Client: The target is the abasic site processing protein from Burkholderiales: MCNRYETPDELAVQRYWQVGRQDATAPWPRGVFPRAPGPFIRRAREAAGYERELVVGQWGLIPWFAKEAKLKYPTNNARSEELEQKASYKEPWKRGQRCIIPAATFDEPNWETGHNVWWRFRRTDGDPWGLAGLWNTWTDKATGEVLESYTMLTINADEHPLMRRMHKPDPKASADHPDKRSVIPLDPSDFDRWLEGTPAQARALLRLAPVEVFDAGPASD

The starting nanobody is: QVQLVESGGGLVQPRGSLRLSCAASGFRLSDARNSWYRQAPGKEREMVSTITSIEEKMNYSDSVKGRFTISRDNAKNTVYLHMNSLKPEDTAVYYCNAKRFFDSPWGQGTQVTVSS

Predicted structure:
Amino acid sequence: MCNRYETPDELAVQRYWQVGRQDATAPWPRGVFPRAPGPFIRRAREAAGYERELVVGQWGLIPWFAKEAKLKYPTNNARSEELEQKASYKEPWKRGQRCIIPAATFDEPNWETGHNVWWRFRRTDGDPWGLAGLWNTWTDKATGEVLESYTMLTINADEHPLMRRMHKPDPKASADHPDKRSVIPLDPSDFDRWLEGTPAQARALLRLAPVEVFDAGPASD
Amino acid sequence: QVQLVESGGGLVQPRGSLRLSCAASGFRLSDARNSWYRQAPGKEREMVSTITSIEEKMNYSDSVKGRFTISRDNAKNTVYLHMNSLKPEDTAVYYCNAKRFFDSPWGQGTQVTVSS
Repeated sequence: MCNRYETPDELAVQRYWQVGRQDATAPWPRGVFPRAPGPFIRRAREAAGYERELVVGQWGLIPWFAKEAKLKYPTNNARSEELEQKASYKEPWKRGQRCIIPAATFDEPNWETGHNVWWRFRRTDGDPWGLAGLWNTWTDKATGEVLESYTMLTINADEHPLMRRMHKPDPKASADHPDKRSVIPLDPSDFDRWLEGTPAQARALLRLAPVEVFDAGPASD
Repeated sequence: QVQLVESGGGLVQPRGSLRLSCAASGFRLSDARNSWYRQAPGKEREMVSTITSIEEKMNYSDSVKGRFTISRDNAKNTVYLHMNSLKPEDTAVYYCNAKRFFDSPWGQGTQVTVSS
């Protein structure tokens, strides 16, 4: 599971995705951890004159039924195979609330040496990651505050030559089903289809990225 | 104020060797994909060699494979091109490039001339 990533600079995000920022009040940190603010890109409303919009929200989706913004369980990752079965994610998925999460890098633990060595992942071509996600807008009934939040989608990576190497082995998992996970990098040519397509078109984009897309190795810090 | 400055070019005889250097300031080369390009008179700029940011995977054009080596010294924030077995067709201006997320700065170039 991805629990930390580095964002690109705001101007670089705006330039690469050709987006303007909504009237968001907070900047976001370069390093994003669960529940920290971070950028995401969603389909703009027609009245705004933009095809896409940049939004700042919490990395940890707040579902419609939440009583308060701070959940008792993590929602920064969502298994793409289980979206329609999970209460936190089925409504955002059904409503087409898809987003792109811009990232310069993401980190994953590697235990091949018997100890954790953080690995860092950058695109080989030098462009930013556009990671598949879902978003939600939640209103605090007590305060009236409107909060934006998002989750990063993951997919099974048991057969991916690189991503299967990540994470601590689960002693309860079988060798045949180690339950390895990968984030879902979108091809740039698929950004519009991911944001605007039908649910069937979007589900077809939930796939493992080719190994050669990843420029990865041990992070020295 | 990002900057790349190449050095190490010059006049050399065939089968000679040169080492080009590209020193970066204002950013870390290890955060970028680093490349050497060259441009001969009347020709388009062409890729010579690349090294990726994290894995440091090296790639070479067919015309230089086995003769040129790219390397990077992160402590000195410098990328090198080690050129051996030089040929007259290697005569060109050599440029350093760093592909970053939002820009792709270039150096001013350094001339390499291999006498015929």

How does it sit?

Consultant: All structures and binding effects here are computed, not measured. Numbering runs sequentially along each chain, without an antibody scheme.

The binder's CDR2 lies along a target strand, making backbone hydrogen bonds to target Asp215. In CDR1, Asp31 forms a salt bridge with target Arg122. In CDR3, Lys99 pairs with target Asp127, while Phe101 and Phe102 reach a loop and helix near the target's N-terminus.

Client: The first round is Arg33Lys/Phe101Arg. What happens?

Consultant: Arg33 rests against target Asp125, and Phe101 against target Pro8 and Pro128. Predicted affinity falls, and no reliable pose emerges. The nonpolar prolines may suit a ring better than a charge, though either edit could be responsible.

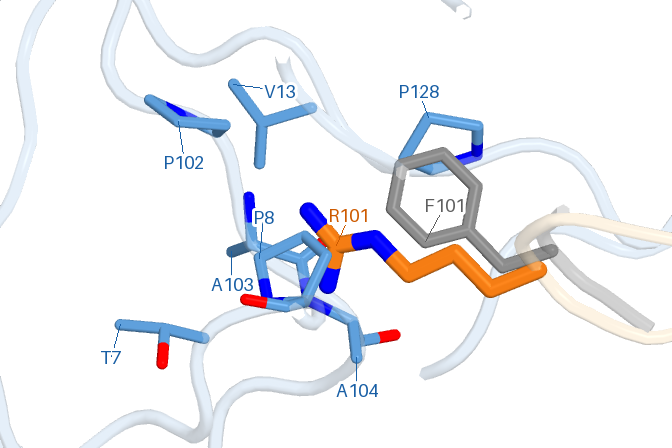
Phe101Arg is laid onto the earlier pose, old side chain gray and new orange, with target residues including Pro8 and Pro128 in blue. In every panel, a dashed line is a polar contact in that particular model; a bond that most other predictions lack is treated as absent in the text.

Client: What about Arg33Val/Phe101Tyr, at those same contacts?

Consultant: This is expected to be a far stronger binder and becomes the working design. Tyr101 nestles against target Pro8, Ala12, Ala104 and Pro128, hydrogen-bonds to target Arg30 and pairs backbones with target Gly126. Val33 only grazes the target, and Thr52 and Phe102 each give up a contact. A better-seated ring plausibly helps, but removing Arg33 may too.

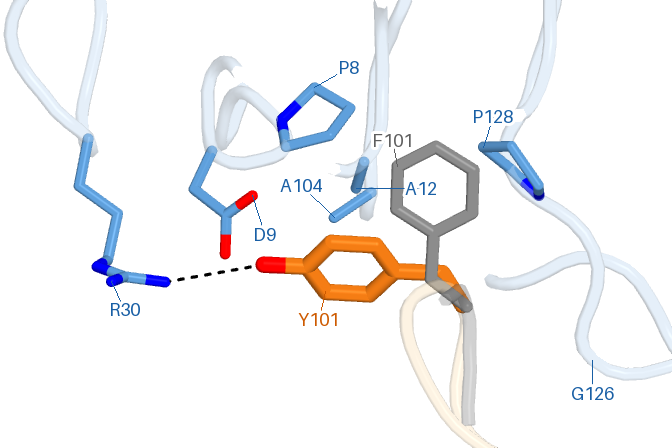
Phe101Tyr is shown with target Pro8, Ala12, Arg30, Ala104, Gly126 and Pro128.

Client: How does Ile54Leu/Phe102Asp fare?

Consultant: Ile54 sits among target Arg120, Arg122 and Asp215 through Gly217; Phe102 has a backbone hydrogen bond to target Arg15. The variant is predicted to bind worse. Leu54 gains target Phe121 but loses Gly217, Asp102 lies near target Asp9, and Tyr101 leaves target Ala12. Charge repulsion and altered fit could both contribute.

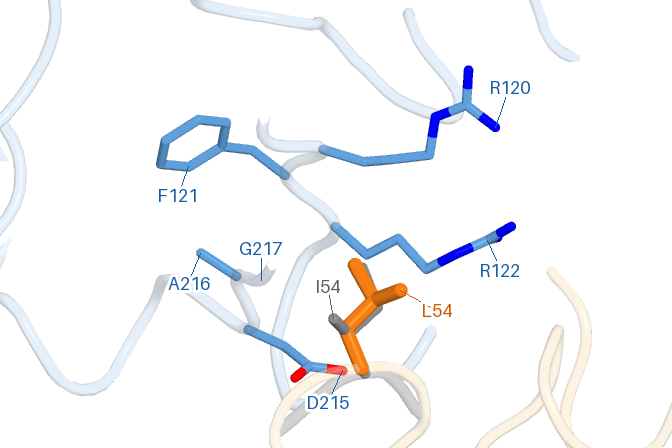
Ile54Leu is shown among target Arg120, Phe121, Arg122 and Gly217.

Client: And Ser30Gln/Thr52Ser/Ile54Thr?

Consultant: Ser30 brushes target Arg122, Thr52 brushes target Thr124 and Asp215, and Ile54 lies across the target's strands. Predicted affinity falls sharply, with no dependable pose. Threonine keeps isoleucine's branching but is smaller and polar, which may undermine that packing.

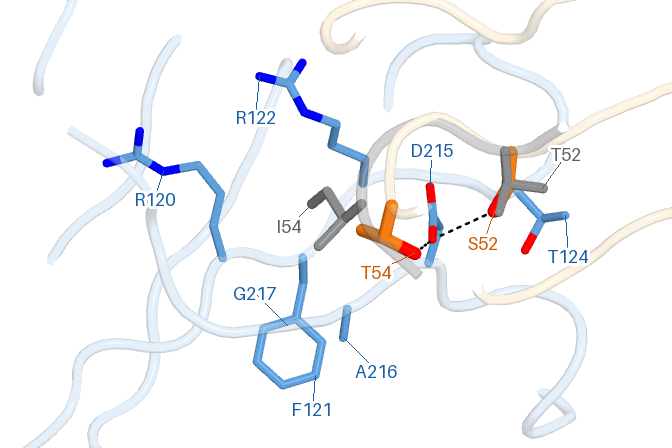
Ile54Thr and Thr52Ser appear with target Arg122, Thr124 and Asp215.

Client: What does Asp31Gly/Tyr101Ile/Phe102Tyr do?

Consultant: Asp31 pairs with target Arg122, Tyr101 covers the target's proline patch, and Phe102 bonds to target Arg15. The result is expected to be a much weaker binder. The pose shifts, and target Arg122 loses both the salt bridge and its hydrogen bond from binder Ser53. Ile101 retains only target Pro8 and Ala104, while Tyr102 meets target Ala12. Both regions probably loosen together.

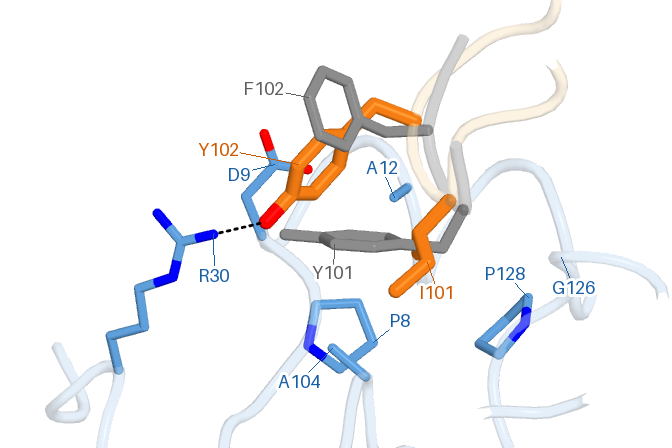
Tyr101Ile and Phe102Tyr appear with target Pro8, Ala12 and Ala104.

Client: What comes of Asp31Tyr/Ser53Arg/Ile54Val?

Consultant: All three existing residues touch target Arg122, and Ser53 and Ile54 also bond to target Asp215. Predicted affinity falls steeply, leaving the pose uncertain. Removing an acid and adding an arginine beside the target's arginine probably trades attraction for repulsion.

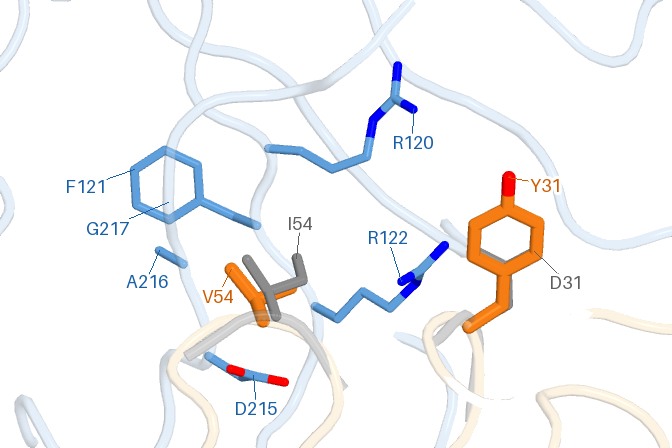
Ile54Val and Asp31Tyr are laid onto the earlier pose near target Arg120, Arg122 and Asp215.

Client: How about Ile54Leu/Phe102Arg?

Consultant: Ile54 reaches from target Arg120 to Gly217, and Phe102 bonds to target Arg15. This pair is predicted to bind worse. Arg102 keeps the backbone bond and adds a salt bridge to target Asp9, while Leu54 again misses target Gly217. Since opposite charges at binder position 102 fare alike, suspicion falls on the shared leucine, although it is not isolated.

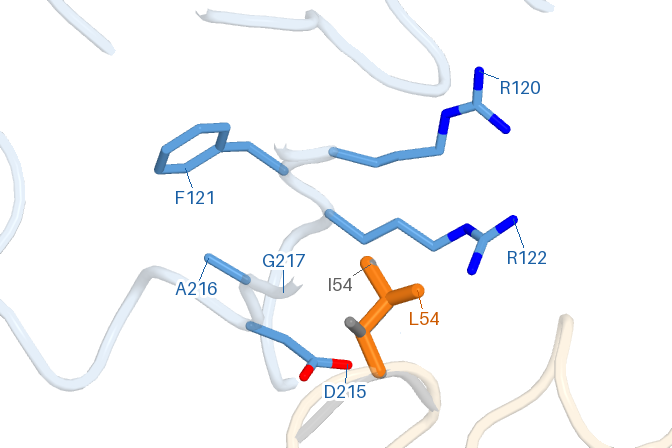
Ile54Leu is drawn beside target Arg120, Arg122, Ala216 and Gly217.

Client: And a round with Val33Ala/Thr52Gly/Glu55Ser?

Consultant: Val33 and Thr52 lightly touch the target around Thr124. Glu55 makes a backbone bond to target Asp215, bringing their negative charges close. The variant is predicted to bind far worse and cannot be placed reliably. Those contacts hardly explain it; glycine may make CDR2 too flexible.

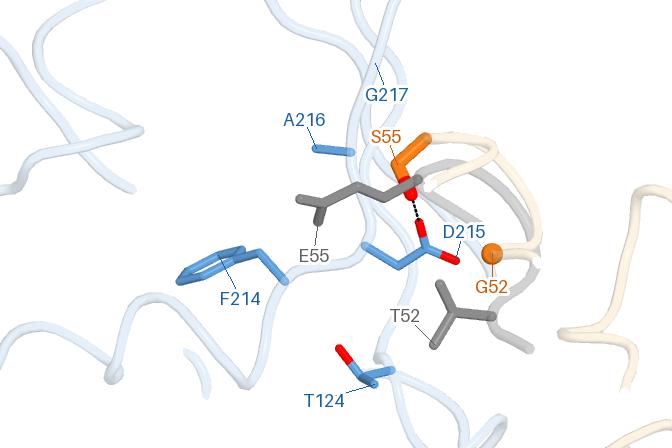
Glu55Ser and Thr52Gly are shown with target Thr124 and Asp215.

Client: What happens with Thr52Ile/Ile54Ala/Tyr101Phe?

Consultant: Thr52 skims target Thr124, Ile54 covers the target's strands, and Tyr101 bonds to target Arg30 from the proline patch. Predicted affinity falls a long way, and the pose is unresolved. Alanine removes most of Ile54's packing surface, a plausible cause, though the other edits may add to it.

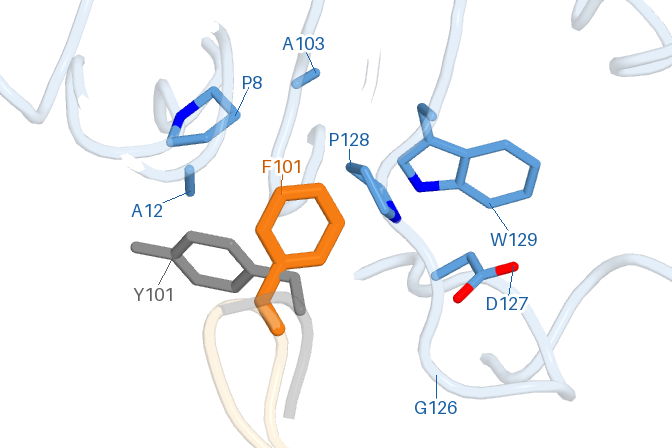
Tyr101Phe is laid onto the earlier pose beside target Pro8, Ala12 and Pro128.

Client: What of Asp31Trp/Thr52Lys/Glu56His?

Consultant: Asp31 holds target Arg122, while Thr52 and Glu56 just reach target Asp215. This is expected to be a far weaker binder, without a trustworthy pose. Tryptophan cannot replace the salt bridge, and all three edits make the binder more positive, which may be unwelcome near that arginine.

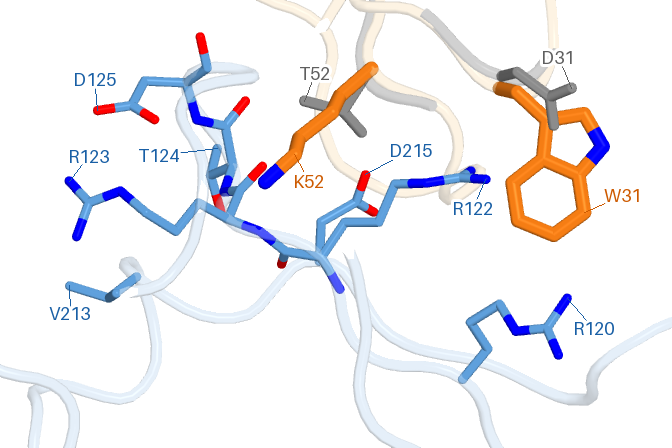
Asp31Trp and Thr52Lys are laid onto the earlier pose near target Arg122, Thr124 and Asp215.

Client: How does Asp31Glu/Thr52Ser/Ile54Leu compare?

Consultant: Asp31 and Ile54 both lean on target Arg122, and Thr52 grazes target Asp215. The variant is predicted to bind much worse, with no convincing placement. Each edit preserves chemical class, so side-chain length and branching seem to matter here.

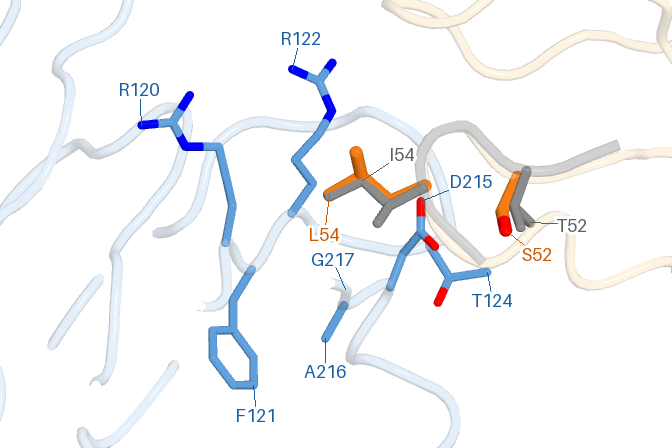
Ile54Leu and Thr52Ser are drawn with target Arg122, Thr124 and Asp215.

Client: And Ile54Leu/Arg100Asp/Tyr101Phe?

Consultant: Ile54 spans the target's strands, Arg100 brushes target Gly126, and Tyr101 bonds to target Arg30. Predicted affinity falls sharply. Phe101 stays on the proline patch but lacks that bond, Leu54 loses target Gly217, and Asp100 remains peripheral. The missing hydroxyl, the leucine's shape or an acid near the target's acidic loop could each contribute.

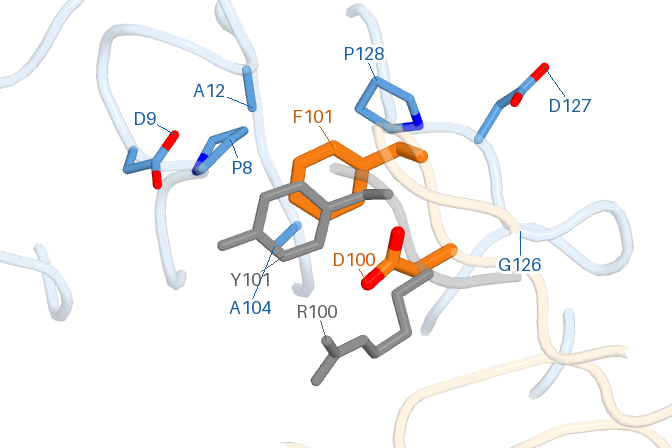
Tyr101Phe and Arg100Asp appear beside target Pro8, Gly126, Asp127 and Pro128.

Client: What does Ser30Ala/Tyr101Leu/Phe102Tyr give?

Consultant: Ser30 skims target Arg122, Tyr101 occupies the proline patch, and Phe102 bonds to target Arg15. Predicted affinity is about the same, so the working design stays. Leu101 contacts target Pro8, Ala104, Asp127 and Pro128, Tyr102 contacts target Leu11 and Ala12, and Ala30 has no lasting contact. Nonpolar packing can apparently stand in for Tyr101's ring and bonds, perhaps helped by Tyr102.

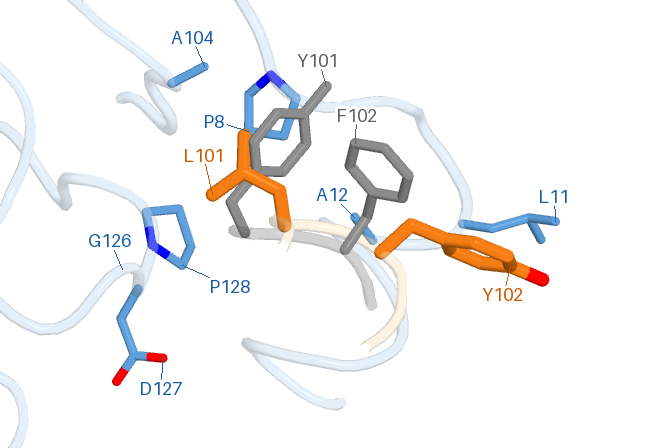
Tyr101Leu and Phe102Tyr are shown with target Pro8, Leu11, Ala12 and Pro128.

Client: How about Thr52Leu/Glu55Ser/Arg100Asn?

Consultant: Thr52 scarcely reaches target Thr124 and Asp215, Glu55 puts its charge near that aspartate, and Arg100 grazes target Gly126. Predicted affinity rises, and this becomes the working design. Leu52 now presses against target Thr124 and Asp215. Ser55 keeps the backbone bond to the aspartate and adds another hydrogen bond, while Asn100 stays marginal. Fuller packing and less repulsion probably help, though Glu55Ser does not rescue the earlier variant carrying Gly52.

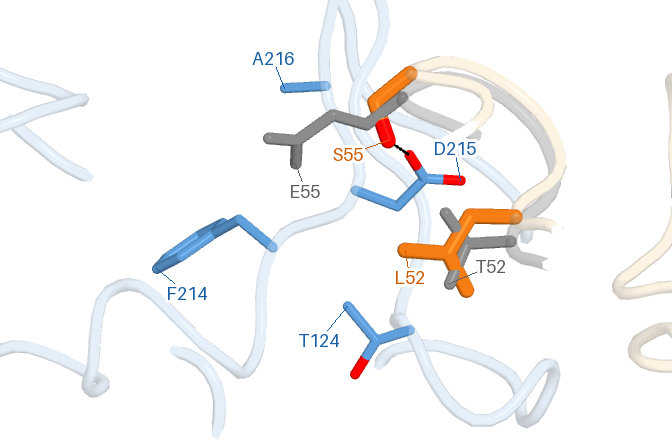
Glu55Ser and Thr52Leu are drawn beside target Thr124 and Asp215.

Client: From there, what about Asp31Gln/Ser55Lys?

Consultant: Asp31 pairs with target Arg122, and Ser55 bonds to target Asp215. The variant is predicted to bind far worse and has no reliable pose. Glutamine cannot form the salt bridge, and lysine, despite its complementary charge, may be too long to replace serine.

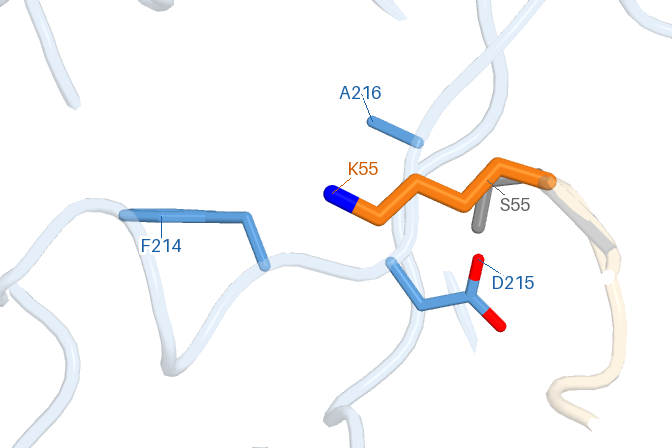
Ser55Lys is shown with target Phe214, Asp215 and Ala216.

Client: And Leu52Phe/Phe102Tyr?

Consultant: Leu52 lies against target Thr124 and Asp215, while Phe102 now only brushes target Asp9, Ala12 and Arg15. Predicted affinity holds roughly steady, and neither edit is kept. Phe52 meets the same residues and Tyr102 remains peripheral, suggesting that position 52 accepts more than one large nonpolar shape.

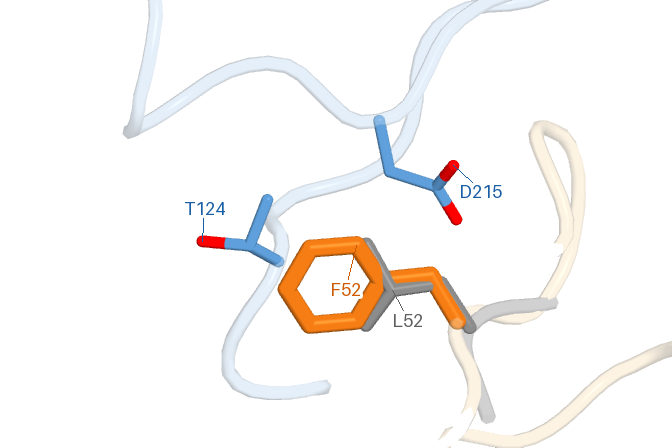
Leu52Phe appears beside target Thr124 and Asp215.

Client: What follows from Leu52Gly/Ile54Leu/Ser104Asp?

Consultant: Leu52 and Ile54 both rest on target Asp215 and nearby residues; binder Ser104 has no persistent contact. This is expected to be a much weaker binder. Gly52 loses target Thr124, Leu54 loses target Gly217, and Asp104 stays clear. Reduced CDR2 packing is the likely cause.

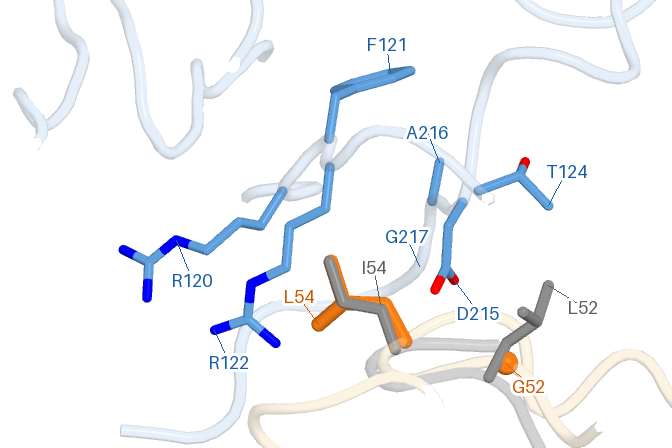
Ile54Leu and Leu52Gly appear with target Arg122, Thr124, Asp215 and Gly217.

Client: How does Glu56Gly/Asp103Gly fare?

Consultant: Neither existing residue touches the target consistently. Predicted affinity is essentially unchanged, and the edits are not carried forward. The glycines make no steady contact either, which probably explains the tolerance.

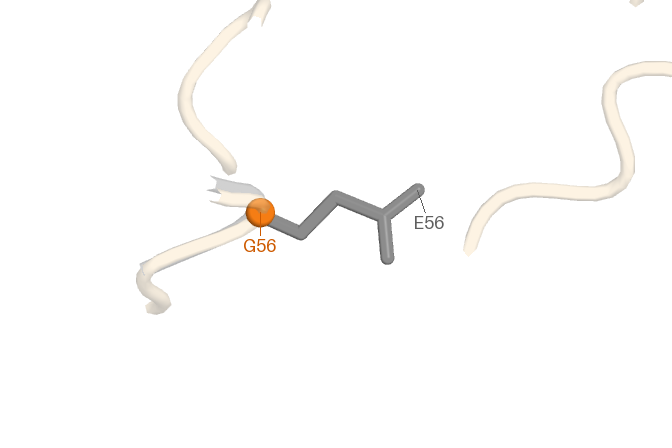
Glu56Gly is shown with no target residue near enough to draw.

Client: Which design is best overall?

Consultant: The one carrying Arg33Val/Thr52Leu/Glu55Ser/Arg100Asn/Phe101Tyr. It is predicted to bind far better than the start, with a confidently modelled interface. Its sequence is: QVQLVESGGGLVQPRGSLRLSCAASGFRLSDAVNSWYRQAPGKEREMVSTILSISEKMNYSDSVKGRFTISRDNAKNTVYLHMNSLKPEDTAVYYCNAKNYFDSPWGQGTQVTVSS

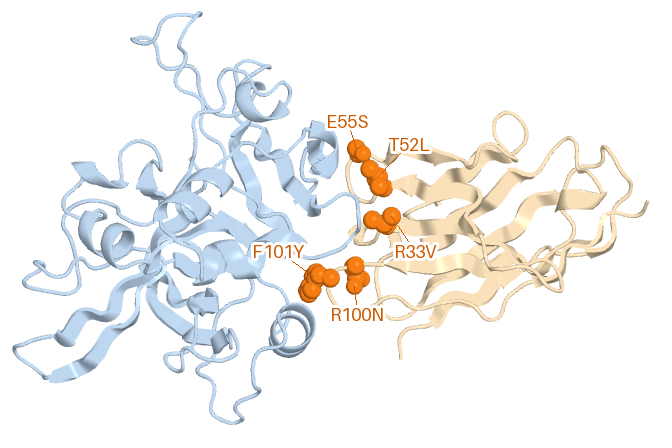
The whole complex shows the target in pale blue and the binder in pale orange, with side chains that differ from the start as orange spheres.

Client: So what does this target want from a binder?

Consultant: The predictions favor Asp31 and Ser53 holding target Arg122, and CDR2 making backbone bonds to target Asp215. Around those bonds they favor a large nonpolar residue at 52, isoleucine at 54 and a small, neutral hydrogen-bonding residue at 55. In CDR3 they favor Tyr101 against target Pro8 and Pro128, with leucine tolerated in one combination. Lys99 keeps its salt bridge to target Asp127 but is never varied.

Because every round combines edits, single-position preferences are inferences. With that caution, the predictions argue against replacing Asp31, putting glycine at 52 or arginine at 101, and exchanging Ile54, even for leucine.